Minibinder variants against a MADF domain-containing protein

The target is a MADF domain-containing protein from the American bullfrog, Aquarana catesbeiana, and the sequence used here may be a single domain of it. The binder is a 93-residue minibinder. All structures and outcomes described here are computed, and none comes from an experiment.

Target sequence: MASSVSKVELISAVQAHPELWDVAHPLHGDHIRKVKAWEDISAAITPGWEELRNAEKKEITKILQRRWKSLRDRVRRDLTDKDKAARSGAPAPTKRPHVYHTNLLFLRQNMQSHTRP

Starting binder sequence: SVDATMEEFKKMSPEEQRQFIADTFAMLATIFAEGRALIKKFGLYPDKGADDPNAPPGPEDSPEDDELEDFLYPAIAFLALTAIRAEKILAAQ

The two are predicted to dock like this:
Amino acid sequence: MASSVSKVELISAVQAHPELWDVAHPLHGDHIRKVKAWEDISAAITPGWEELRNAEKKEITKILQRRWKSLRDRVRRDLTDKDKAARSGAPAPTKRPHVYHTNLLFLRQNMQSHTRP
Amino acid sequence: SVDATMEEFKKMSPEEQRQFIADTFAMLATIFAEGRALIKKFGLYPDKGADDPNAPPGPEDSPEDDELEDFLYPAIAFLALTAIRAEKILAAQ
Repeated sequence: MASSVSKVELISAVQAHPELWDVAHPLHGDHIRKVKAWEDISAAITPGWEELRNAEKKEITKILQRRWKSLRDRVRRDLTDKDKAARSGAPAPTKRPHVYHTNLLFLRQNMQSHTRP
Repeated sequence: SVDATMEEFKKMSPEEQRQFIADTFAMLATIFAEGRALIKKFGLYPDKGADDPNAPPGPEDSPEDDELEDFLYPAIAFLALTAIRAEKILAAQ
């Protein structure tokens, strides 16, 4: 059982695979490399991975990919909300930043900006 | 833990062991279906946007969906390893 798998472990594993998030990476968008990267990420953070069958491995990887999207999307929304409040002069959003916001900041440099300088 | 569960499994009768395996796979199938439903609802797969840095954010998870997702990964990992080890133990007897 992966009783100690944390979102920090998932984030760190994804960060180690820039082909997944760095638009400048030569293999960014390559389907085969994305599949390989997600296999490697899943294996790195899932205890007992090598004992699992391919059907279970595929489902686990899909759930991890979904979790990654949720974490990434949360930080994007937080940054967008901060930008809107700053531009409008409205009070800062009352929602607390996502607890892993700092761990996800490496994504900011590769995201399309909606903020004006 | 899976190890502790396997020690209890070894103490079961063969009929209890077969029922345990069947029940564990049934739970796994249910939880896979929950995972697929979340993916369909939020468009992750077959949606190819999960790792696209330029994709707009999807809809915000409700607290209930977020709690379910936090449960799904550990549950699937635990049940899958449990079911597979139980099958191996029974097959070796």

The site is mostly helical. A basic stretch of the target, including Arg66, Arg67, Arg76 and Arg77, faces a long binder loop and the start of the binder's third helix. Target Ile60, Ile63 and Leu64 form a hydrophobic patch, and beyond it target Glu51, Glu56 and Glu59 meet the binder's second and third helices. Each step makes one replacement in the template, meaning the best binder so far, and is judged against it.

A75D, in the third helix, is predicted to bind far worse. Binder Ala75 has no steady contact with the target, while the aspartate rests against target Ser4. Binder Phe42 and Leu44 lose their packing with target Arg66, and binder Phe32 trades target Glu56 for Ile63. A charge here may disturb the way the binder's helices sit. The starting design remains the template.

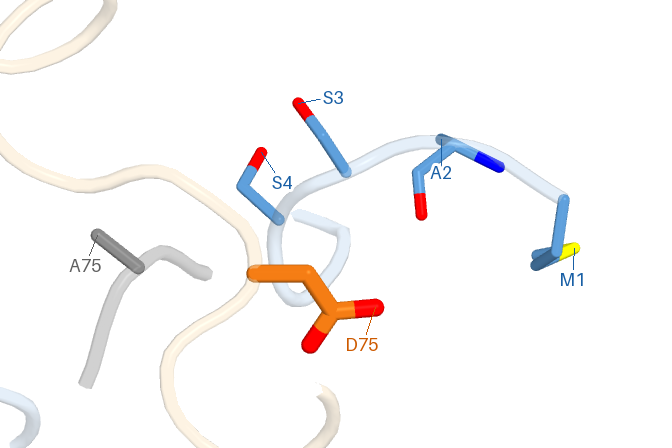
A75D beside target Met1, Ala2, Ser3 and Ser4, with the old side chain in gray, the new one in orange and target residues in blue. Only one of the repeated predictions is pictured each time, with dashes for its possible hydrogen bonds; the text goes by what most predictions agree on, which may be fewer bonds.

D61V, in the long loop, comes out ahead in the prediction. The aspartate forms a salt bridge with target Arg66 and a hydrogen bond with target Ser70, whereas valine only grazes them. The backbone of binder Phe42 and Gly43 now hydrogen bonds to that arginine, so releasing it may allow a better arrangement, although some other loop contacts go. D61V enters the template.

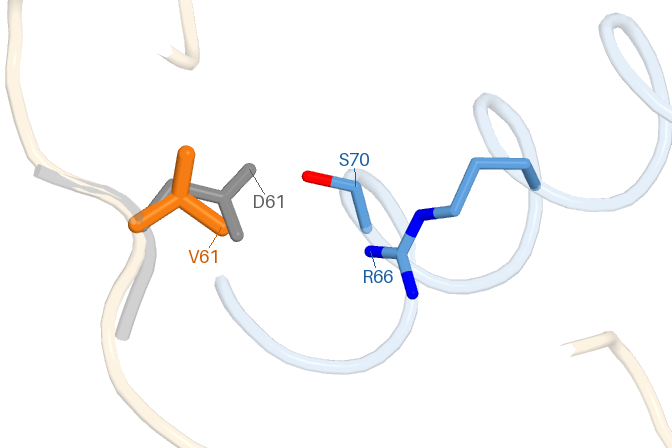
D61V with target Arg66 and Ser70.

F42M, at the end of the second helix, is predicted to bind about as well as the template. Methionine lies against target Arg66, but the backbone hydrogen bonds from binder positions 42 and 43 to that residue disappear. The flexible side chain may make up for them. Phe42 stays.

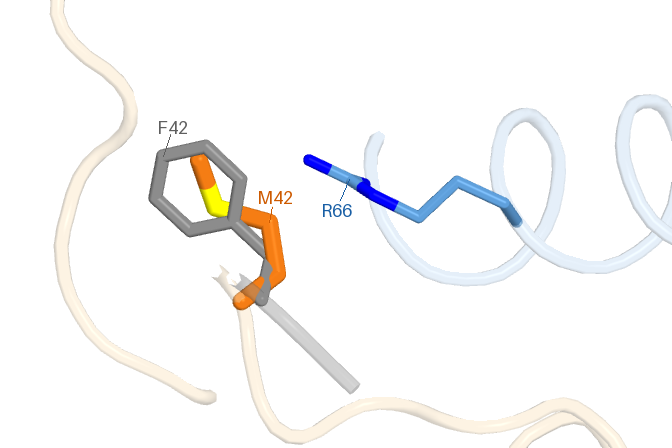
F42M next to target Arg66.

I84R, in the third helix, is predicted to stabilize the complex. Isoleucine touches target Glu51 and Leu52. Arginine keeps those contacts, reaches target Arg53 and adds a salt bridge with target Glu56. Its long aliphatic stem probably stands in for the isoleucine, while the new charge pair seems to outweigh the nearby like charge of Arg53. I84R is carried forward.

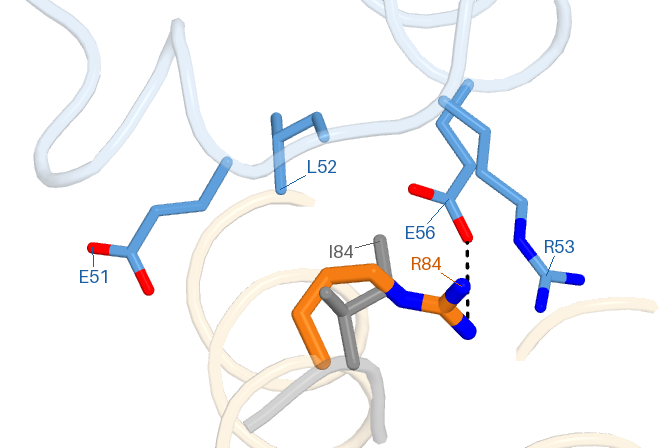
I84R among target Glu51, Leu52, Arg53 and Glu56.

The loop replacement A50L comes out level in the prediction and is not kept. Alanine only brushes target Lys34, while leucine leans on target Lys69 and makes a backbone hydrogen bond to target Arg72. Losses elsewhere, including the salt bridge from binder Asp66 to target Arg74, may cancel these gains.

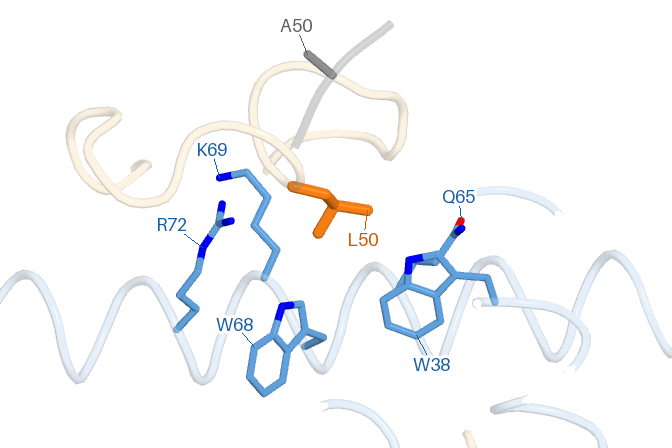
A50L, with the old binder laid onto the new pose, near target Trp38, Gln65, Trp68, Lys69 and Arg72.

E60A, also in the loop, is expected neither to help nor to hurt. The glutamate lies along target Arg77 without forming a salt bridge, and alanine hardly reaches it, which suggests that this contact is worth little. The template keeps Glu60.

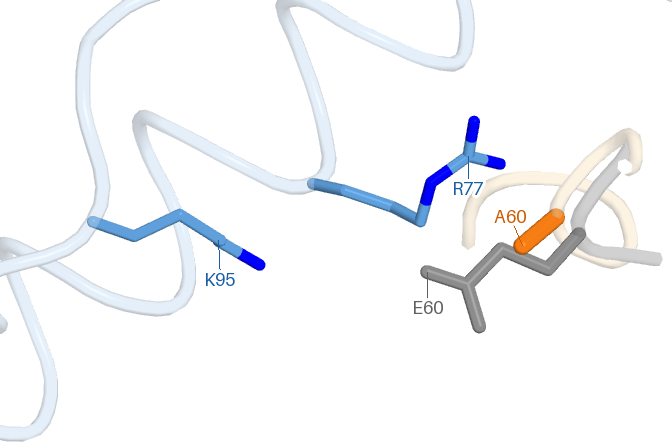
E60A with target Arg77 and Lys95.

With I76A, in the third helix, the design is predicted to bind better. Isoleucine sits against target Ile60, while alanine makes only glancing contact with target Ile60 and Ile63. Binder Phe32 now settles onto both, and binder Leu28 reaches target Glu56. The smaller residue plausibly makes room for the second helix to close on the hydrophobic patch. I76A joins the template.

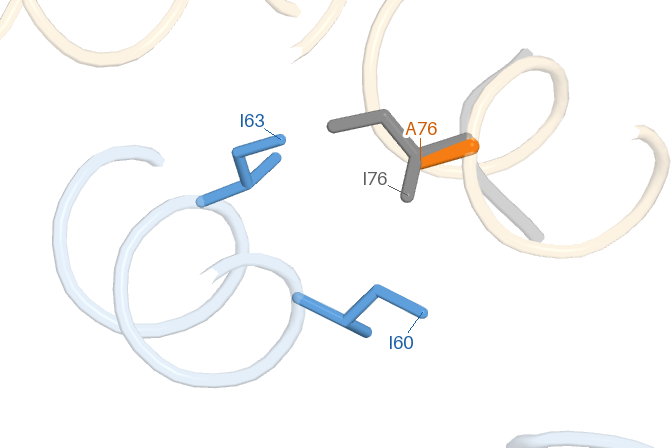
I76A facing target Ile60 and Ile63.

N54Q, in the loop, leaves predicted binding about the same and is set aside. Asparagine skims target Asn110 and Met111, and glutamine skims only the methionine, so neither amide appears to contribute much.

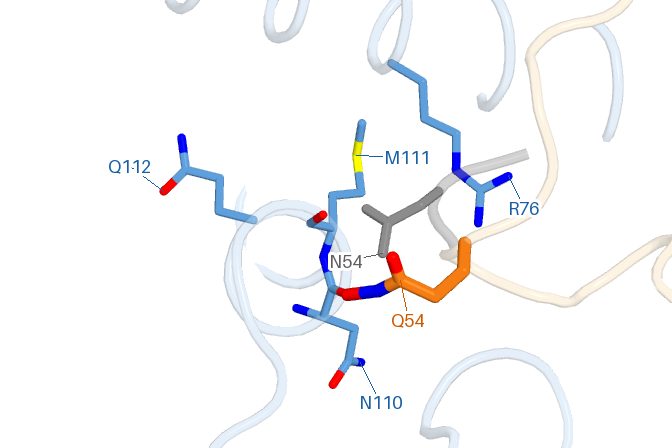
N54Q near target Arg76, Asn110, Met111 and Gln112.

The next step, E60S, comes out even with the template in the prediction. Like alanine at this loop position, serine gives up most of the contact with target Arg77, again implying that the glutamate is dispensable. Elsewhere, binder Leu81 takes over from Arg84 against target Leu52. The template is unchanged.

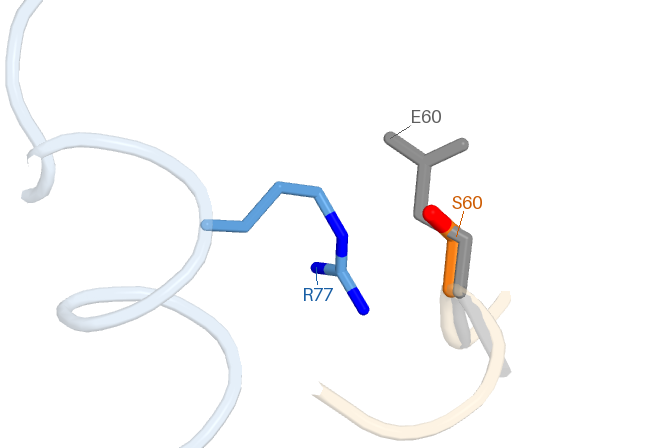
E60S beside target Arg77.

L44D, early in the loop, is predicted neither to stabilize nor to destabilize the complex. Leucine's packing against target Arg66 gives way to a salt bridge with target Lys62, and binder Tyr45 and Asp51 pick up contacts. The new polar interactions may only repay the lost packing and the cost of desolvating a charge. Leu44 is retained.

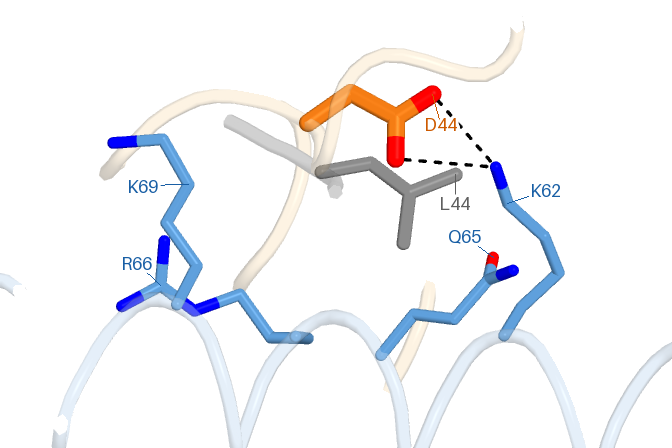
L44D with target Lys62, Gln65, Arg66 and Lys69.

L81V, in the third helix, is expected to make little difference and is not adopted. Leucine spans target Pro47, Gly48 and Glu51, whereas the shorter valine reaches only the glycine. Binder Arg85 gains packing with target Glu51 as binder Lys88 loses its salt bridge there. The contacts do not explain why the losses cost so little.

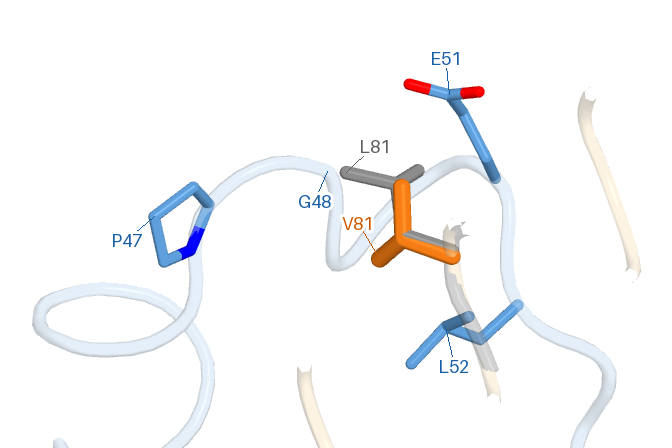
L81V against target Pro47, Gly48, Glu51 and Leu52.

For F32R, in the second helix, the prediction is roughly a tie. Phenylalanine covers target Glu56, Glu59, Ile60 and Ile63, and arginine keeps only the contact with Glu59. New polar contacts from the binder loop to target Lys34 and Arg72 may compensate. The template keeps Phe32.

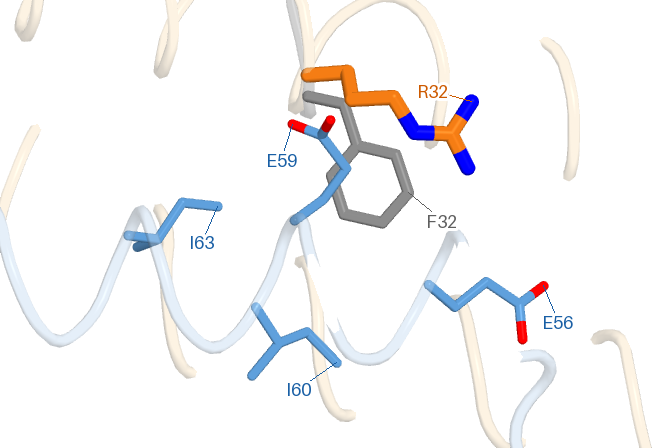
F32R with target Glu56, Glu59, Ile60 and Ile63.

D47E, in the loop, is predicted to bind much as the template does and is left out. Neither acid has a steady partner on the target, so the extra length probably has nothing to act on.

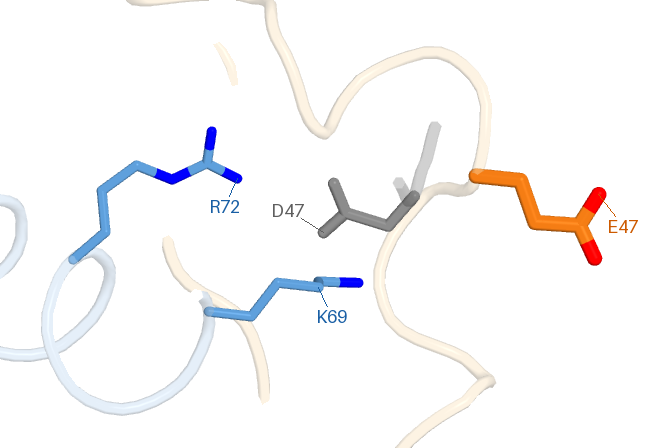
D47E with target Lys69 and Arg72.

D66E, near the start of the third helix, comes out neither ahead nor behind in the prediction. Aspartate pairs with target Arg67 and Arg74. Glutamate keeps the latter and hydrogen bonds to target His98, while binder Glu69 also loses its salt bridge to Arg67. This looks like an even exchange, and Asp66 stays.

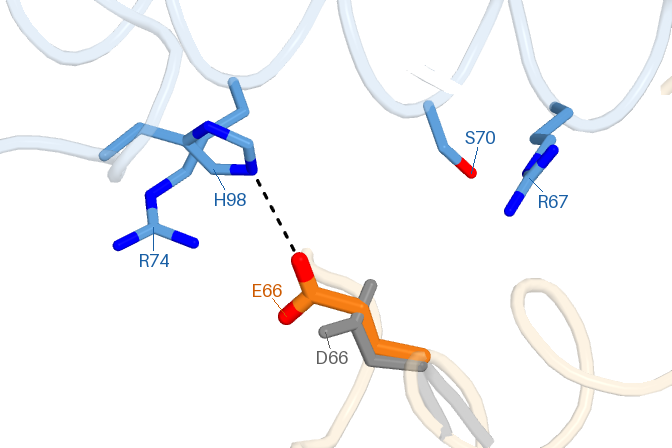
D66E among target Arg67, Ser70, Arg74 and His98.

Predicted stability holds steady with P46T, in the loop. Proline and threonine both make only faint contact with target Gln65, and the rigid ring does not seem essential. The replacement is not carried forward.

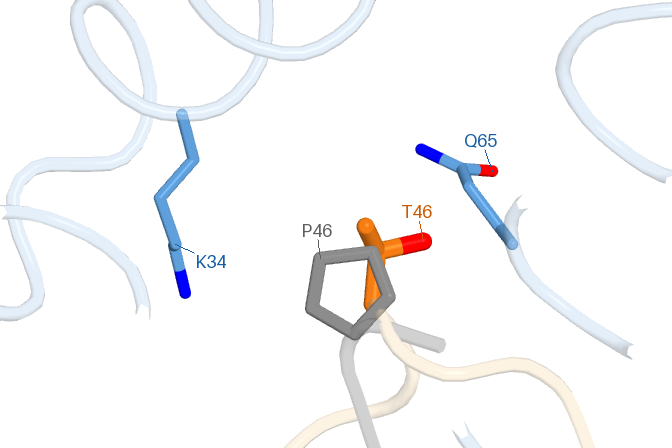
P46T near target Lys34 and Gln65.

Y45N, at the adjacent loop position, is expected to have no clear effect. Tyrosine rests on target Gln65, while asparagine has no lasting target contact, suggesting that the aromatic ring adds little. Tyr45 remains.

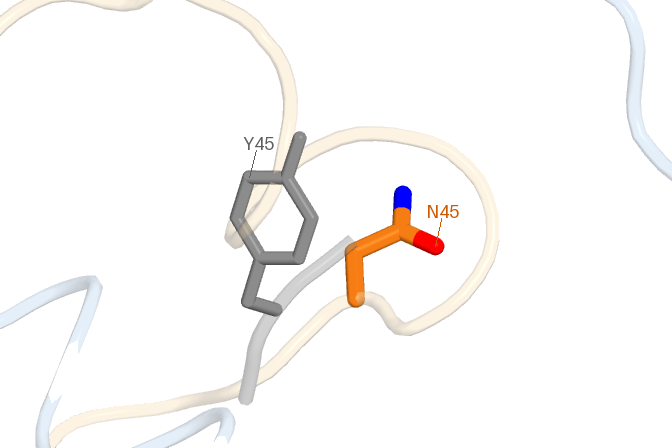
Y45N, with the old binder laid onto the new pose and no target residue close enough to be drawn.

L38N, in the second helix, is predicted to bind about equally well. Leucine scarcely meets target Arg66 and asparagine sits against it, but further contact with this well-engaged arginine apparently adds little. The template stands.

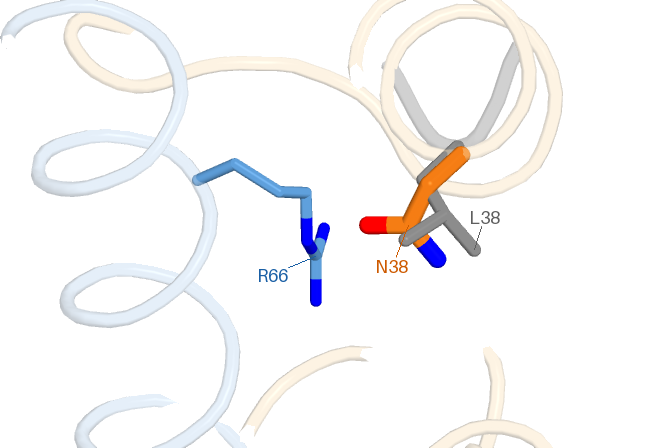
L38N beside target Arg66.

The best design overall is D61V/I76A/I84R, which is predicted to bind far better than the start and has a confidently modelled interface.

Final binder sequence: SVDATMEEFKKMSPEEQRQFIADTFAMLATIFAEGRALIKKFGLYPDKGADDPNAPPGPEVSPEDDELEDFLYPAAAFLALTARRAEKILAAQ

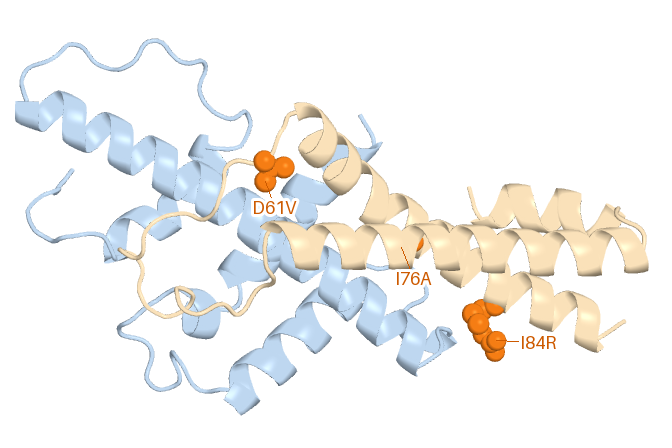
The whole final complex, with the target in pale blue, the binder in pale orange and the side chains that differ from the start as orange spheres.

The predictions favor a binder that matches each part of the site. On the basic side, binder Asp66, Glu69 and Asp70 supply acids for target Lys7, Arg66, Arg67 and Arg74, while the loop backbone hydrogen bonds to target Arg66, Arg76 and Arg77. Binder Phe32, Leu72 and Tyr73 cover the hydrophobic patch, although arginine is tolerated at 32, and a small alanine is preferred to isoleucine at binder position 76. The acidic side is met by binder Arg36, Arg85 and Lys88, with a long, basic side chain favored at binder position 84.

The predictions argue against aspartate at binder position 75, and prefer valine to aspartate at 61 even though that gives up a salt bridge. The other loop replacements tried, at binder positions 44 to 47, 50, 54 and 60, are tolerated but bring no expected gain.